Engineer: The target is the bacterial thiamine biosynthesis protein ThiS: MPTLRINGETRDAPTPLAIDALLVHLGRDPSLPGVAVAVGDRVVPRSLWPTTEVADGDHVEIITASQGG

The starting antibody Fv, with heavy (HC) and light (LC) chains each numbered sequentially, is: VH: EVQLVESGGALVQPGRSLRLSCAASGFFSSFINMHWVRQAPGKGLEWVSGIRSAGDYIGYADSVKGRFTISRDNAKNSLYLQVNSLRAEDTALYYCVKPPSITISRSGDLKVSYYWGQGTLVTVSS VL: DIVMTQFPLSLPVTPGEPASISCRSSQSLLDSEGYSFLDWYLQKPGQSPQLLIYLASNRASGVPDRFSGSGSGTDFTLKISRVEAEDVGVYYCMQSYEPTTFGQGTRLEIK

Modelled complex:
């Protein structure tokens, strides 16, 4: 099974997949505000989530705006 | 390397139906955007249908709405297009397409990936 | 549906000379973050289309630097700084803003 490193933790993921699909895979709603995503060192703007794909072994940071976590 | 191979095209009479298939070699998941694009002989490219990576959207060109149905089978790494009530104007080479998507290299560079099959020919003639 | 209009439809060129192809959309392709969802393809004779430019101005991998894209919103241009014999074929612009449509194509030929 392909894997990603998400927020420092290794996680099974069916790569390749678009960032919006990744968020759905993780149980999140990509339409909700307050979420930022980076792949490696690059922040990916929300408008590019449907067309930006993560691959096996990629390092992904998902950052939620503080509303008490 | 991903390869897309279409099949199912044939010579048929108007009003008939076909099922076009696209087999992928390599890994595909239900989270990858896929399209069907057609090209009538000697004519330009026409987008026909698409299914989005999040699984929440299926689109059709107005010219095929109600007659064509896109679907996918992830266990078989396959994309399908059911083409019903065929008309002469549906005569075309039908391509299976992974549209351009961005990936980010380890150095942070943007790269793009995309794939087109070789096409399967549908000829509608009485 | 977003209508994509290309100009010219036929483009005879002399090798070594520059070429320019225009594409206009009936609606803006610009999103709220400043990206224009416009791609350029080349279809060489007998081949499947190959991507040249994505997001209006980004060159796809392996595409020579003599190809460049510019423009934003509704008006886009593909330039070839120095046409070579291998550049013959039909060039298509394609919008992916909603959901996808192609221009009519521009046939580039060596004269």
């Amino acid at each position: 099974m392909p894997t990603l490193r998400i927020n420092g933790e290794t996680r099974d993921a069916p790569t390749p997949l678009a960032i919006d699909a990744l968020l759905v895979h993780l149980g999140r709603d990509p339409s909700l505000p307050g979420v930022a995503v980076a792949v490696g060192d690059r922040v990916v703007p929300r408008s590019l989530w449907p067309t930006t794909e993560v691959a096996d072994g990629d390092h992904v940071e998902i950052i939620t705006a503080s509303q008490g976590g | 390397e991903v390869q897309l191979v279409e099949s199912g095209g044939a010579l048929v009479q108007p009003g008939r139906s076909l099922r076009l298939s696209c087999a992928a070699s390599g890994f595909f998941s239900s989270f990858i955007n896929m399209h069907w694009v057609r090209q009538a002989p000697g004519k330009g490219l026409e987008w026909v249908s698409g299914i989005r990576s999040a699984g929440d959207y299926i689109g059709y060109a107005d010219s095929v709405k109600g007659r064509f149905t896109i679907s996918r089978d992830n266990a078989k790494n396959s994309l399908y297009l059911q083409v019903n009530s065929l008309r002469a104007e549906d005569t075309a080479l039908y391509y299976c397409v992974k549209p351009p998507s961005i990936t980010i290299s380890r150095s942070g560079d943007l790269k793009v990936s995309y794939y087109w099959g070789q096409g399967t020919l549908v000829t509608v003639s009485s | 549906d977003i209508v994509m209009t290309q100009f010219p439809l036929s483009l005879p060129v002399t090798p070594g000379e520059p070429a320019s192809i225009s594409c206009r959309s009936s609606q803006s392709l610009l999103d709220s973050e400043g990206y224009s969802f416009l791609d350029w393809y080349l279809q060489k004779p007998g081949q499947s289309p190959q991507l040249l430019i994505y997001l209006a101005s980004n060159r796809a991998s392996g595409v020579p630097d003599r190809f460049s894209g510019s423009g934003s919103g509704t008006d886009f241009t593909l330039k070839i700084s120095r046409v070579e014999a291998e550049d013959v074929g039909v060039y298509y612009c394609m919008q992916s803003y909603e959901p996808t449509t192609f221009g009519q194509g521009t046939r580039l030929e060596i004269k």

Analyst: All structures and binding changes here are predicted, not measured.

Engineer: Does HC glycine 108 to glutamate make this antibody a weaker binder?

Analyst: Yes, it is predicted to be weaker. The backbone hydrogen bond to target Arg42 survives, but the new carboxylate sits near target Asp41. Repulsion may contribute, as may losing glycine's flexibility. The starting design remains the baseline.

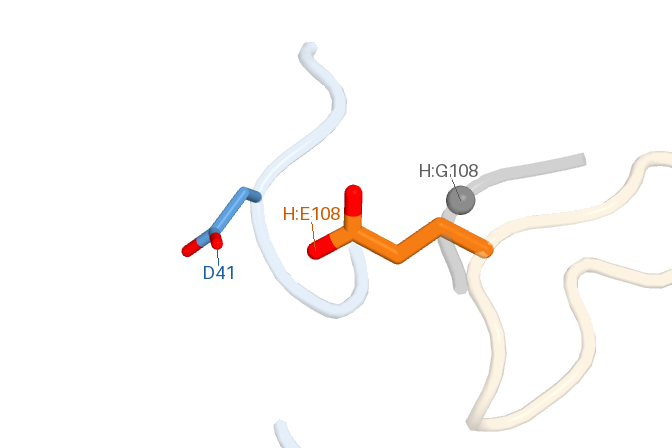
HC glycine 108 to glutamate beside target Asp41, with the old side chain gray, the new one orange and target residues blue. Throughout, dashed lines are the polar contacts of just the one model drawn; only those that persist from model to model count as bonds in the text.

Engineer: Does LC tyrosine 35 to aspartate raise, lower or preserve binding?

Analyst: It lowers predicted binding. The tyrosine lies against target Pro45 and Leu48, whereas aspartate only grazes target Ser47 and Leu48. A short, charged group is probably a poor cover for this nonpolar patch.

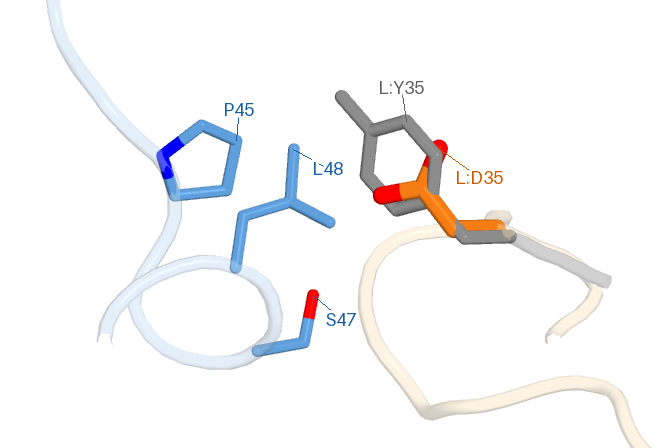
LC tyrosine 35 to aspartate, with target Pro45, Ser47 and Leu48.

Engineer: Does HC phenylalanine 27 to tyrosine compromise recognition?

Analyst: No, predicted recognition is essentially unaffected. Both rings rest on target Pro16, and tyrosine also reaches target Thr15 without evident benefit. The baseline keeps phenylalanine.

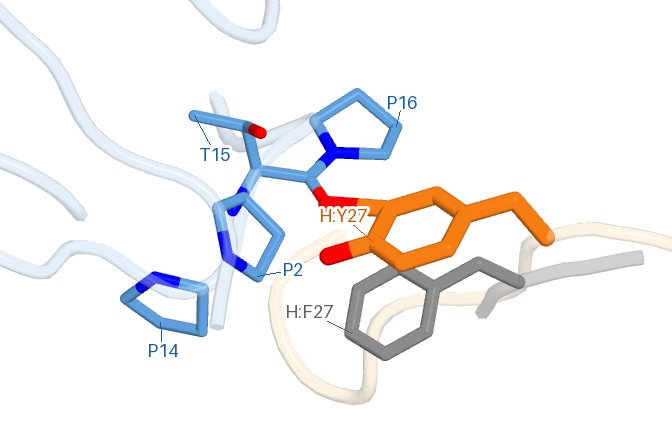
HC phenylalanine 27 to tyrosine, with target Pro2, Pro14, Thr15 and Pro16.

Engineer: Does HC serine 101 to aspartate improve complementarity at the interface?

Analyst: No, predicted binding worsens sharply. Serine nestles against target Glu53 and hydrogen-bonds to it. The mutant cannot be placed reliably, so its contacts are unknown, but forcing two carboxylates together is a plausible cause.

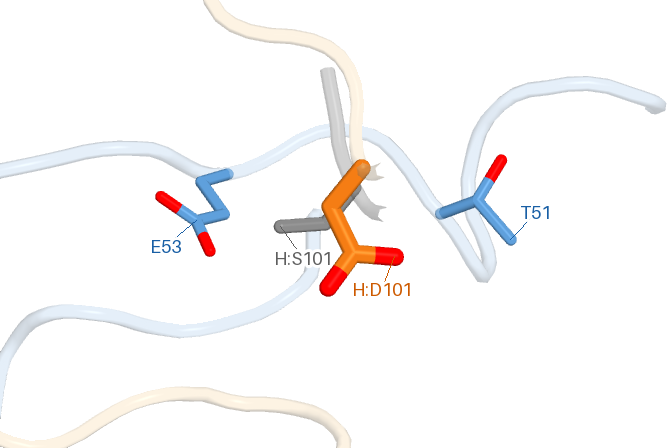
HC serine 101 to aspartate, with target Thr51 and Glu53.

Engineer: Is binding enhanced by HC isoleucine 102 to tyrosine together with HC isoleucine 104 to glycine?

Analyst: No, the prediction is diminished binding. HC Tyr102 keeps the backbone hydrogen bonds to target Thr51 and Glu53 and lies against target Thr51 as well as Thr52. Glycine, however, gives up the contacts of HC Ile104 with target Val39 and Arg42. That loss is the likelier cause, though the pair cannot be separated.

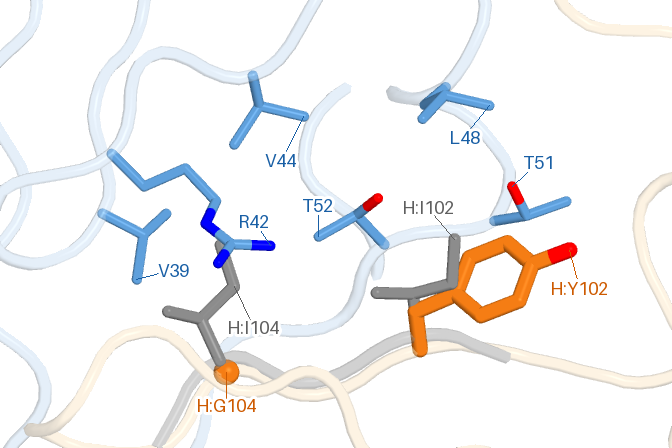
HC isoleucine 102 to tyrosine and isoleucine 104 to glycine, with target Val39, Arg42, Leu48, Thr51 and Thr52.

Engineer: Does HC serine 101 to alanine weaken the binder?

Analyst: No, it is predicted to strengthen it, and this mutant becomes the baseline. Alanine still fits against target Glu53 without the hydrogen bond, and HC Ala54 gains contact with target Ala21. The serine hydroxyl may not have repaid the cost of shedding its water, so a small, uncharged side chain seems sufficient.

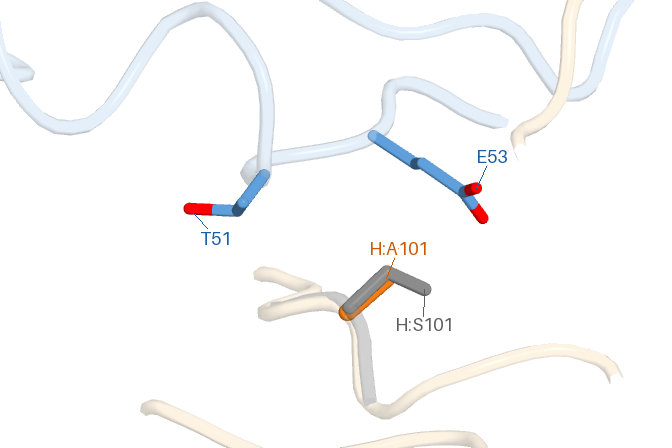
HC serine 101 to alanine, with target Thr51 and Glu53.

Engineer: Do HC asparagine 33 to leucine and HC arginine 52 to methionine together raise, lower or preserve binding?

Analyst: They lower predicted binding greatly. Leucine cannot make asparagine's hydrogen bond to the backbone of target Pro50. HC Arg52 only brushes target Asp20 in this baseline, but methionine removes a positive charge near that acid. Either loss could matter, and the contact of HC Ala54 with target Ala21 goes too.

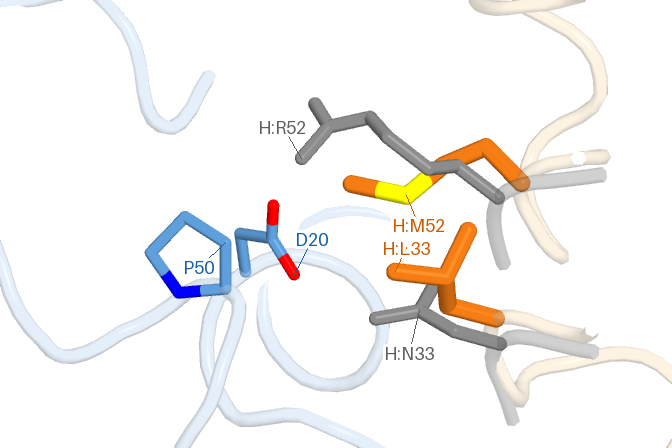
HC arginine 52 to methionine and asparagine 33 to leucine, with target Asp20 and Pro50.

Engineer: Does LC serine 36 to asparagine compromise recognition?

Analyst: No, recognition is predicted to stay about level. Neither residue makes lasting contact with the target. Nearby, LC Phe37 takes over from LC Asp31 in resting against target Ser47. The baseline is unchanged.

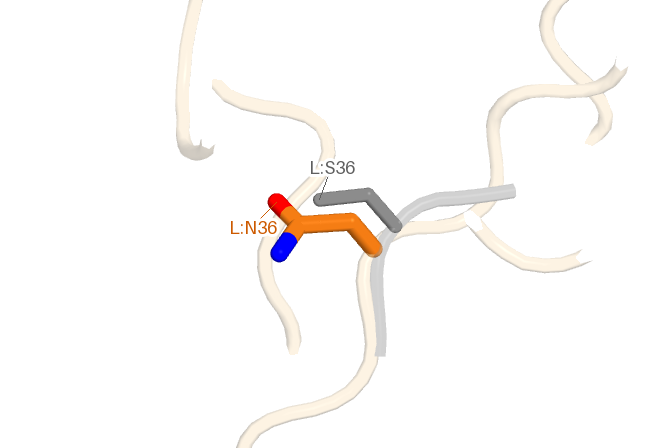
LC serine 36 to asparagine, with no target residue close enough to draw.

Engineer: Does HC isoleucine 104 to serine, with LC glutamate 33 to proline, improve complementarity?

Analyst: No, modelled binding worsens. Proline still meets target Pro45 and Ser47, but serine merely skims target Val39 and no longer reaches Arg42. HC Gly108 also loses its hydrogen bond to target Arg42, and LC Tyr35 leaves target Pro45. Shrinking HC Ile104 is again suspect, although proline may share the blame.

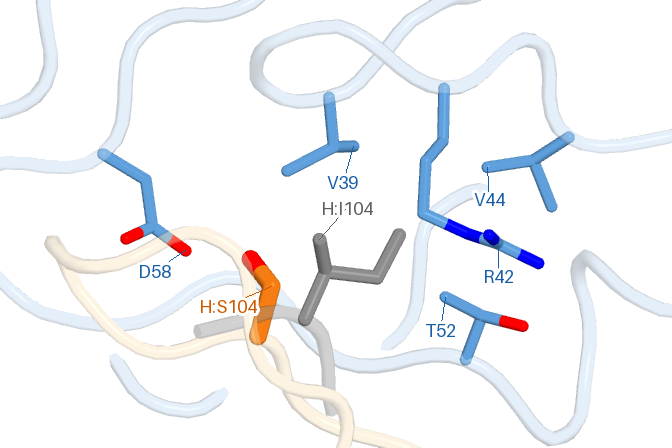
HC isoleucine 104 to serine, with target Val39, Arg42, Val44, Thr52 and Asp58.

Engineer: Is binding enhanced in the HC isoleucine 104 to asparagine mutant?

Analyst: No, it is predicted to fall steeply. Asparagine keeps contact with target Val39 but loses Arg42, and HC Ile102 slips off target Thr52. This replacement stands alone and changes size little, suggesting that the site needs a hydrophobic side chain to meet the valine and the arginine's carbon stem.

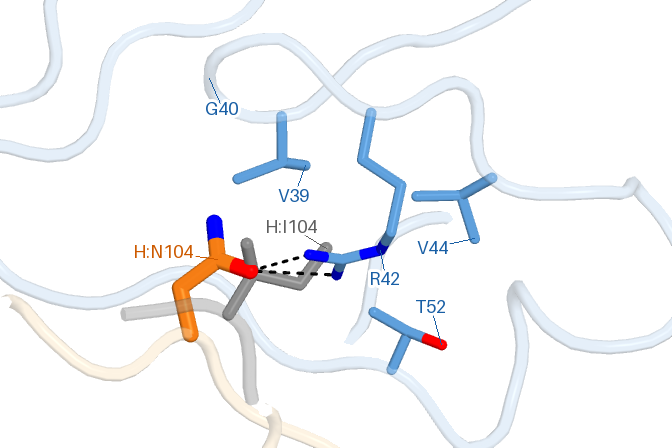
HC isoleucine 104 to asparagine, with target Val39, Gly40, Arg42, Val44 and Thr52.

Engineer: Do HC isoleucine 102 to leucine and LC glutamate 33 to aspartate make a weaker binder?

Analyst: No, predicted binding is about the same. Leucine reproduces isoleucine's contacts with target Leu48 and Thr52 and its backbone bonds to target Thr51 and Glu53. Aspartate adds hydrogen bonds to target Ser47, yet the pair brings no net gain, and neither replacement is kept.

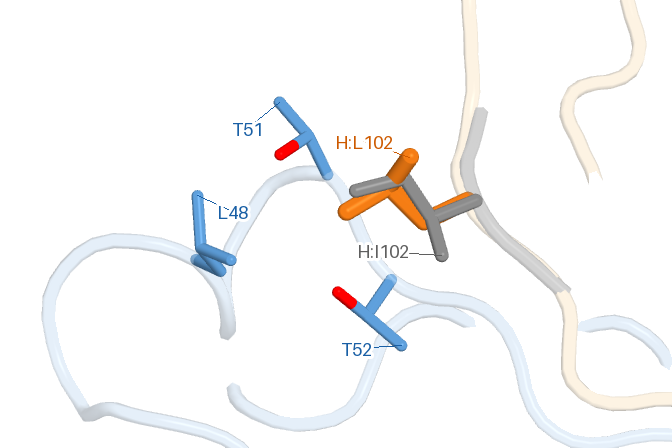
HC isoleucine 102 to leucine, with target Leu48, Thr51 and Thr52.

Engineer: Do HC serine 53 to isoleucine and LC aspartate 31 to glycine raise, lower or preserve binding?

Analyst: They lower it in the prediction. Glycine forfeits the aspartate's hydrogen bond to target Ser47, although LC Glu33 forms one instead. Isoleucine loses serine's faint contacts with target Ala18, Asp20 and Ala21, and HC Asn33 loses its bond to target Pro50. Added bulk may disturb the neighboring loop, but neither replacement is isolated.

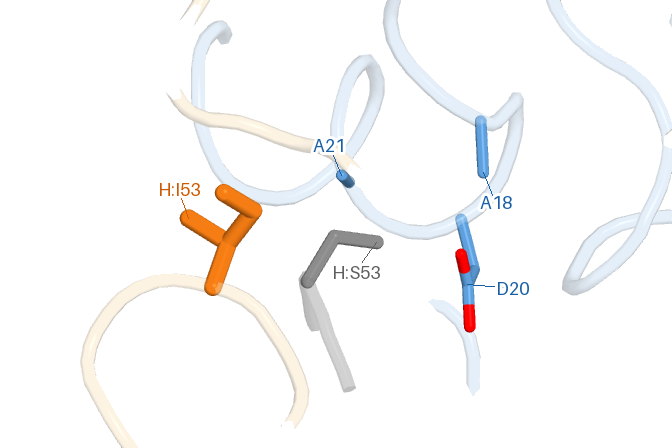
HC serine 53 to isoleucine, with target Ala18, Asp20 and Ala21.

Engineer: Does HC phenylalanine 31 to tyrosine, with HC serine 53 to glycine, compromise recognition?

Analyst: No, predicted recognition improves, and both enter the baseline. Tyrosine keeps the ring's contacts with target Pro14 and Leu17, trading one with Ala21 for a backbone hydrogen bond to Ala18. HC Gly53 scarcely meets the target, while HC Ile32 gains target Leu17. The loops may seat better, despite HC Ser29 losing its bond to target Pro14 and HC Asp56 approaching target Asp20. The credit belongs to the pair.

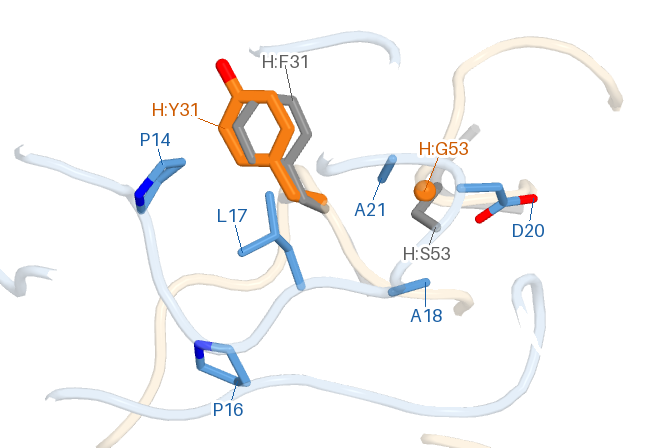
HC phenylalanine 31 to tyrosine and serine 53 to glycine, with target Pro14, Pro16, Leu17, Ala18, Asp20 and Ala21.

Engineer: Does HC tyrosine 31 back to phenylalanine, with HC lysine 98 to arginine, improve complementarity?

Analyst: No, binding is expected to worsen. Arginine preserves lysine's salt bridge to target Glu53. Phenylalanine still covers target Pro14 and Leu17, but the bond to Ala18 disappears and HC Ile32 leaves target Leu17, even as HC Ser29 regains hydrogen bonds. This hints that tyrosine helps, though the bulkier arginine could also be responsible.

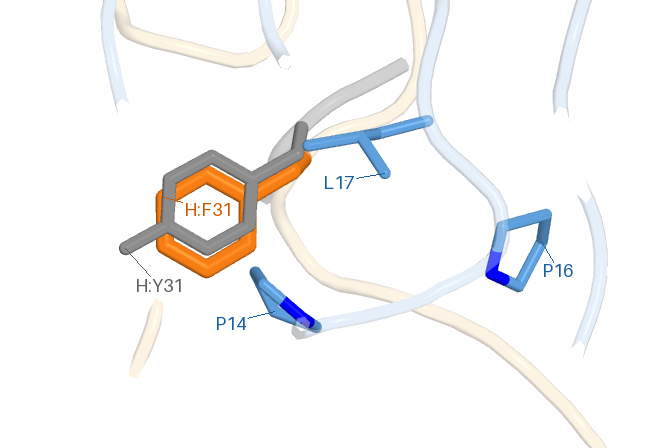
HC tyrosine 31 to phenylalanine, with target Pro14, Pro16 and Leu17.

Engineer: Is binding enhanced by HC alanine 54 to leucine?

Analyst: No, it is essentially unaltered in the prediction. Leucine extends alanine's contacts with target Asp20 and Ala21 to Val24, and HC Asp56 moves away from target Asp20. However, HC Tyr31 loses its bond to target Ala18, and HC Ile32 loses target Leu17. These changes may cancel, and alanine stays.

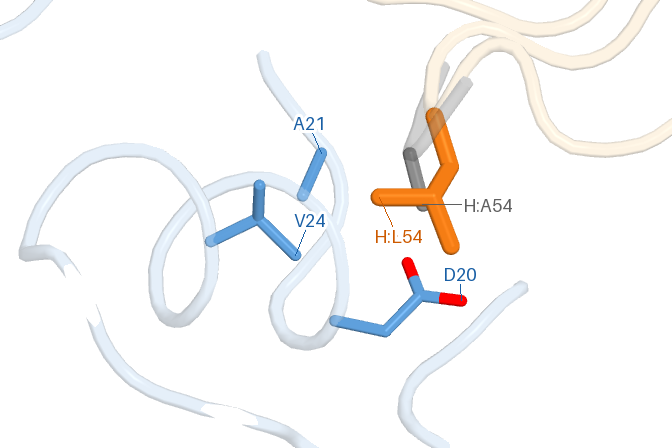
HC alanine 54 to leucine, with target Asp20, Ala21 and Val24.

Engineer: Does HC threonine 103 to arginine make a weaker binder?

Analyst: No, a stronger one is predicted, and it becomes the baseline. Threonine hardly reaches target Glu53, whereas arginine lies along target Glu53 and Ala55 and forms a salt bridge with Asp58. Its length and positive charge appear to suit this acidic surface. HC Phe28 also gains contacts with target Pro2 and Thr15, including a backbone hydrogen bond to the latter.

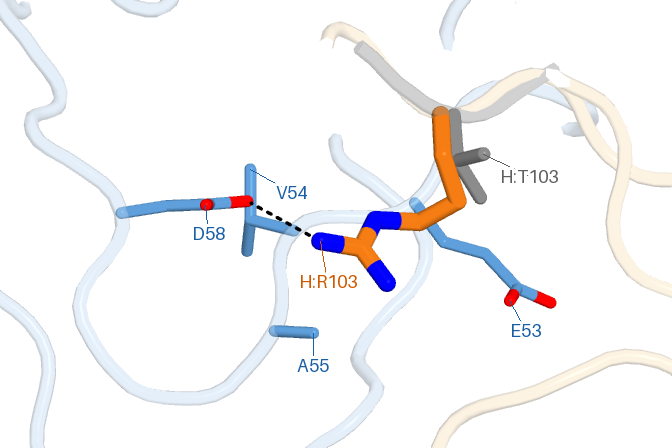
HC threonine 103 to arginine, with target Glu53, Val54, Ala55 and Asp58.

Engineer: Does HC arginine 103 back to threonine, with HC lysine 111 to aspartate, raise, lower or preserve binding?

Analyst: It lowers computed binding. The salt bridge to target Asp58 and the contact with Ala55 vanish, and a new bridge between HC Arg52 and target Asp20 does not compensate. HC position 111 has no stable target contact either way. Losing the arginine probably explains the decline, though the charge reversal may add to it.

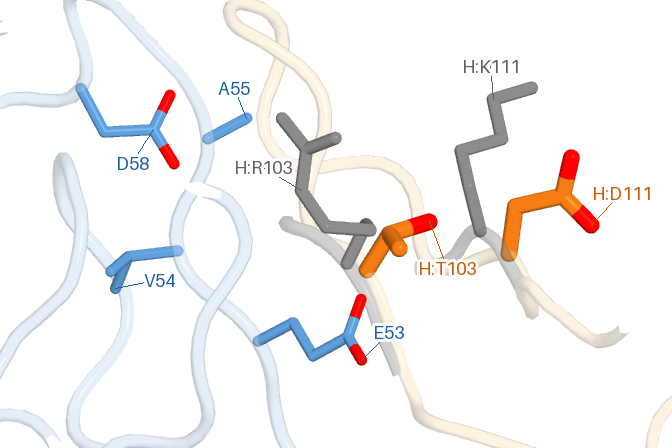
HC arginine 103 to threonine and lysine 111 to aspartate, with target Glu53, Val54, Ala55 and Asp58.

Engineer: Does HC glycine 108 to phenylalanine compromise recognition?

Analyst: Yes, predicted recognition suffers. The backbone bond to target Arg42 persists and the ring meets target Asp41, but HC Ile102 loses target Leu48, and HC Phe28 loses its backbone bond to target Thr15. Since both an acidic and an aromatic replacement do worse, the loop may need glycine's small size or flexibility.

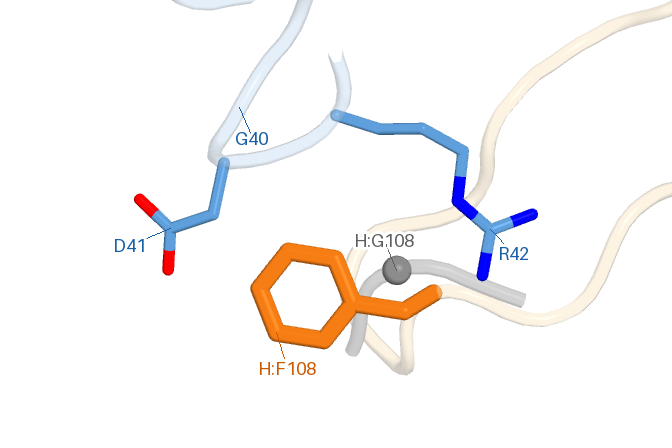
HC glycine 108 to phenylalanine, with target Gly40, Asp41 and Arg42.

Engineer: Which design comes out best overall?

Analyst: The one carrying HC serine 101 to alanine, phenylalanine 31 to tyrosine, serine 53 to glycine and threonine 103 to arginine. It is predicted to bind far better than the start, with a confidently modelled interface. Its sequence is: VH: EVQLVESGGALVQPGRSLRLSCAASGFFSSYINMHWVRQAPGKGLEWVSGIRGAGDYIGYADSVKGRFTISRDNAKNSLYLQVNSLRAEDTALYYCVKPPAIRISRSGDLKVSYYWGQGTLVTVSS VL: DIVMTQFPLSLPVTPGEPASISCRSSQSLLDSEGYSFLDWYLQKPGQSPQLLIYLASNRASGVPDRFSGSGSGTDFTLKISRVEAEDVGVYYCMQSYEPTTFGQGTRLEIK

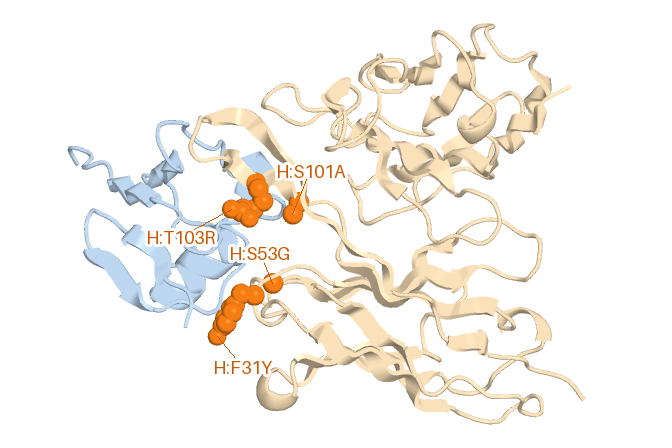
The whole final complex, with the target pale blue, the binder pale orange and side chains that differ from the start as orange spheres.

Engineer: What does this target want from a binder?

Analyst: Around target Glu53 and Asp58, the predictions favor positive charge from HC Lys98 and Arg103, with a small, neutral HC Ala101. HC position 102 supplies backbone hydrogen bonds and appears to accept isoleucine or leucine. Hydrophobic HC Ile104 suits target Val39 and Arg42, with glycine preferred at HC position 108.

They also favor aromatic rings on the proline-containing patches: HC Phe27, Phe28 and Tyr31 along target Pro14 to Leu17, and LC Tyr35 over target Pro45 and Leu48. HC Tyr31 does well paired with HC Gly53. HC Asn33, HC Arg52 and LC Asp31 seem worth keeping, though each is replaced only in a pair.

The predictions argue against aspartate at HC 101 or LC 35, small or polar residues at HC 104, and bulk at HC 108. Extra contacts alone do not reliably improve predicted binding, especially when others are lost in exchange.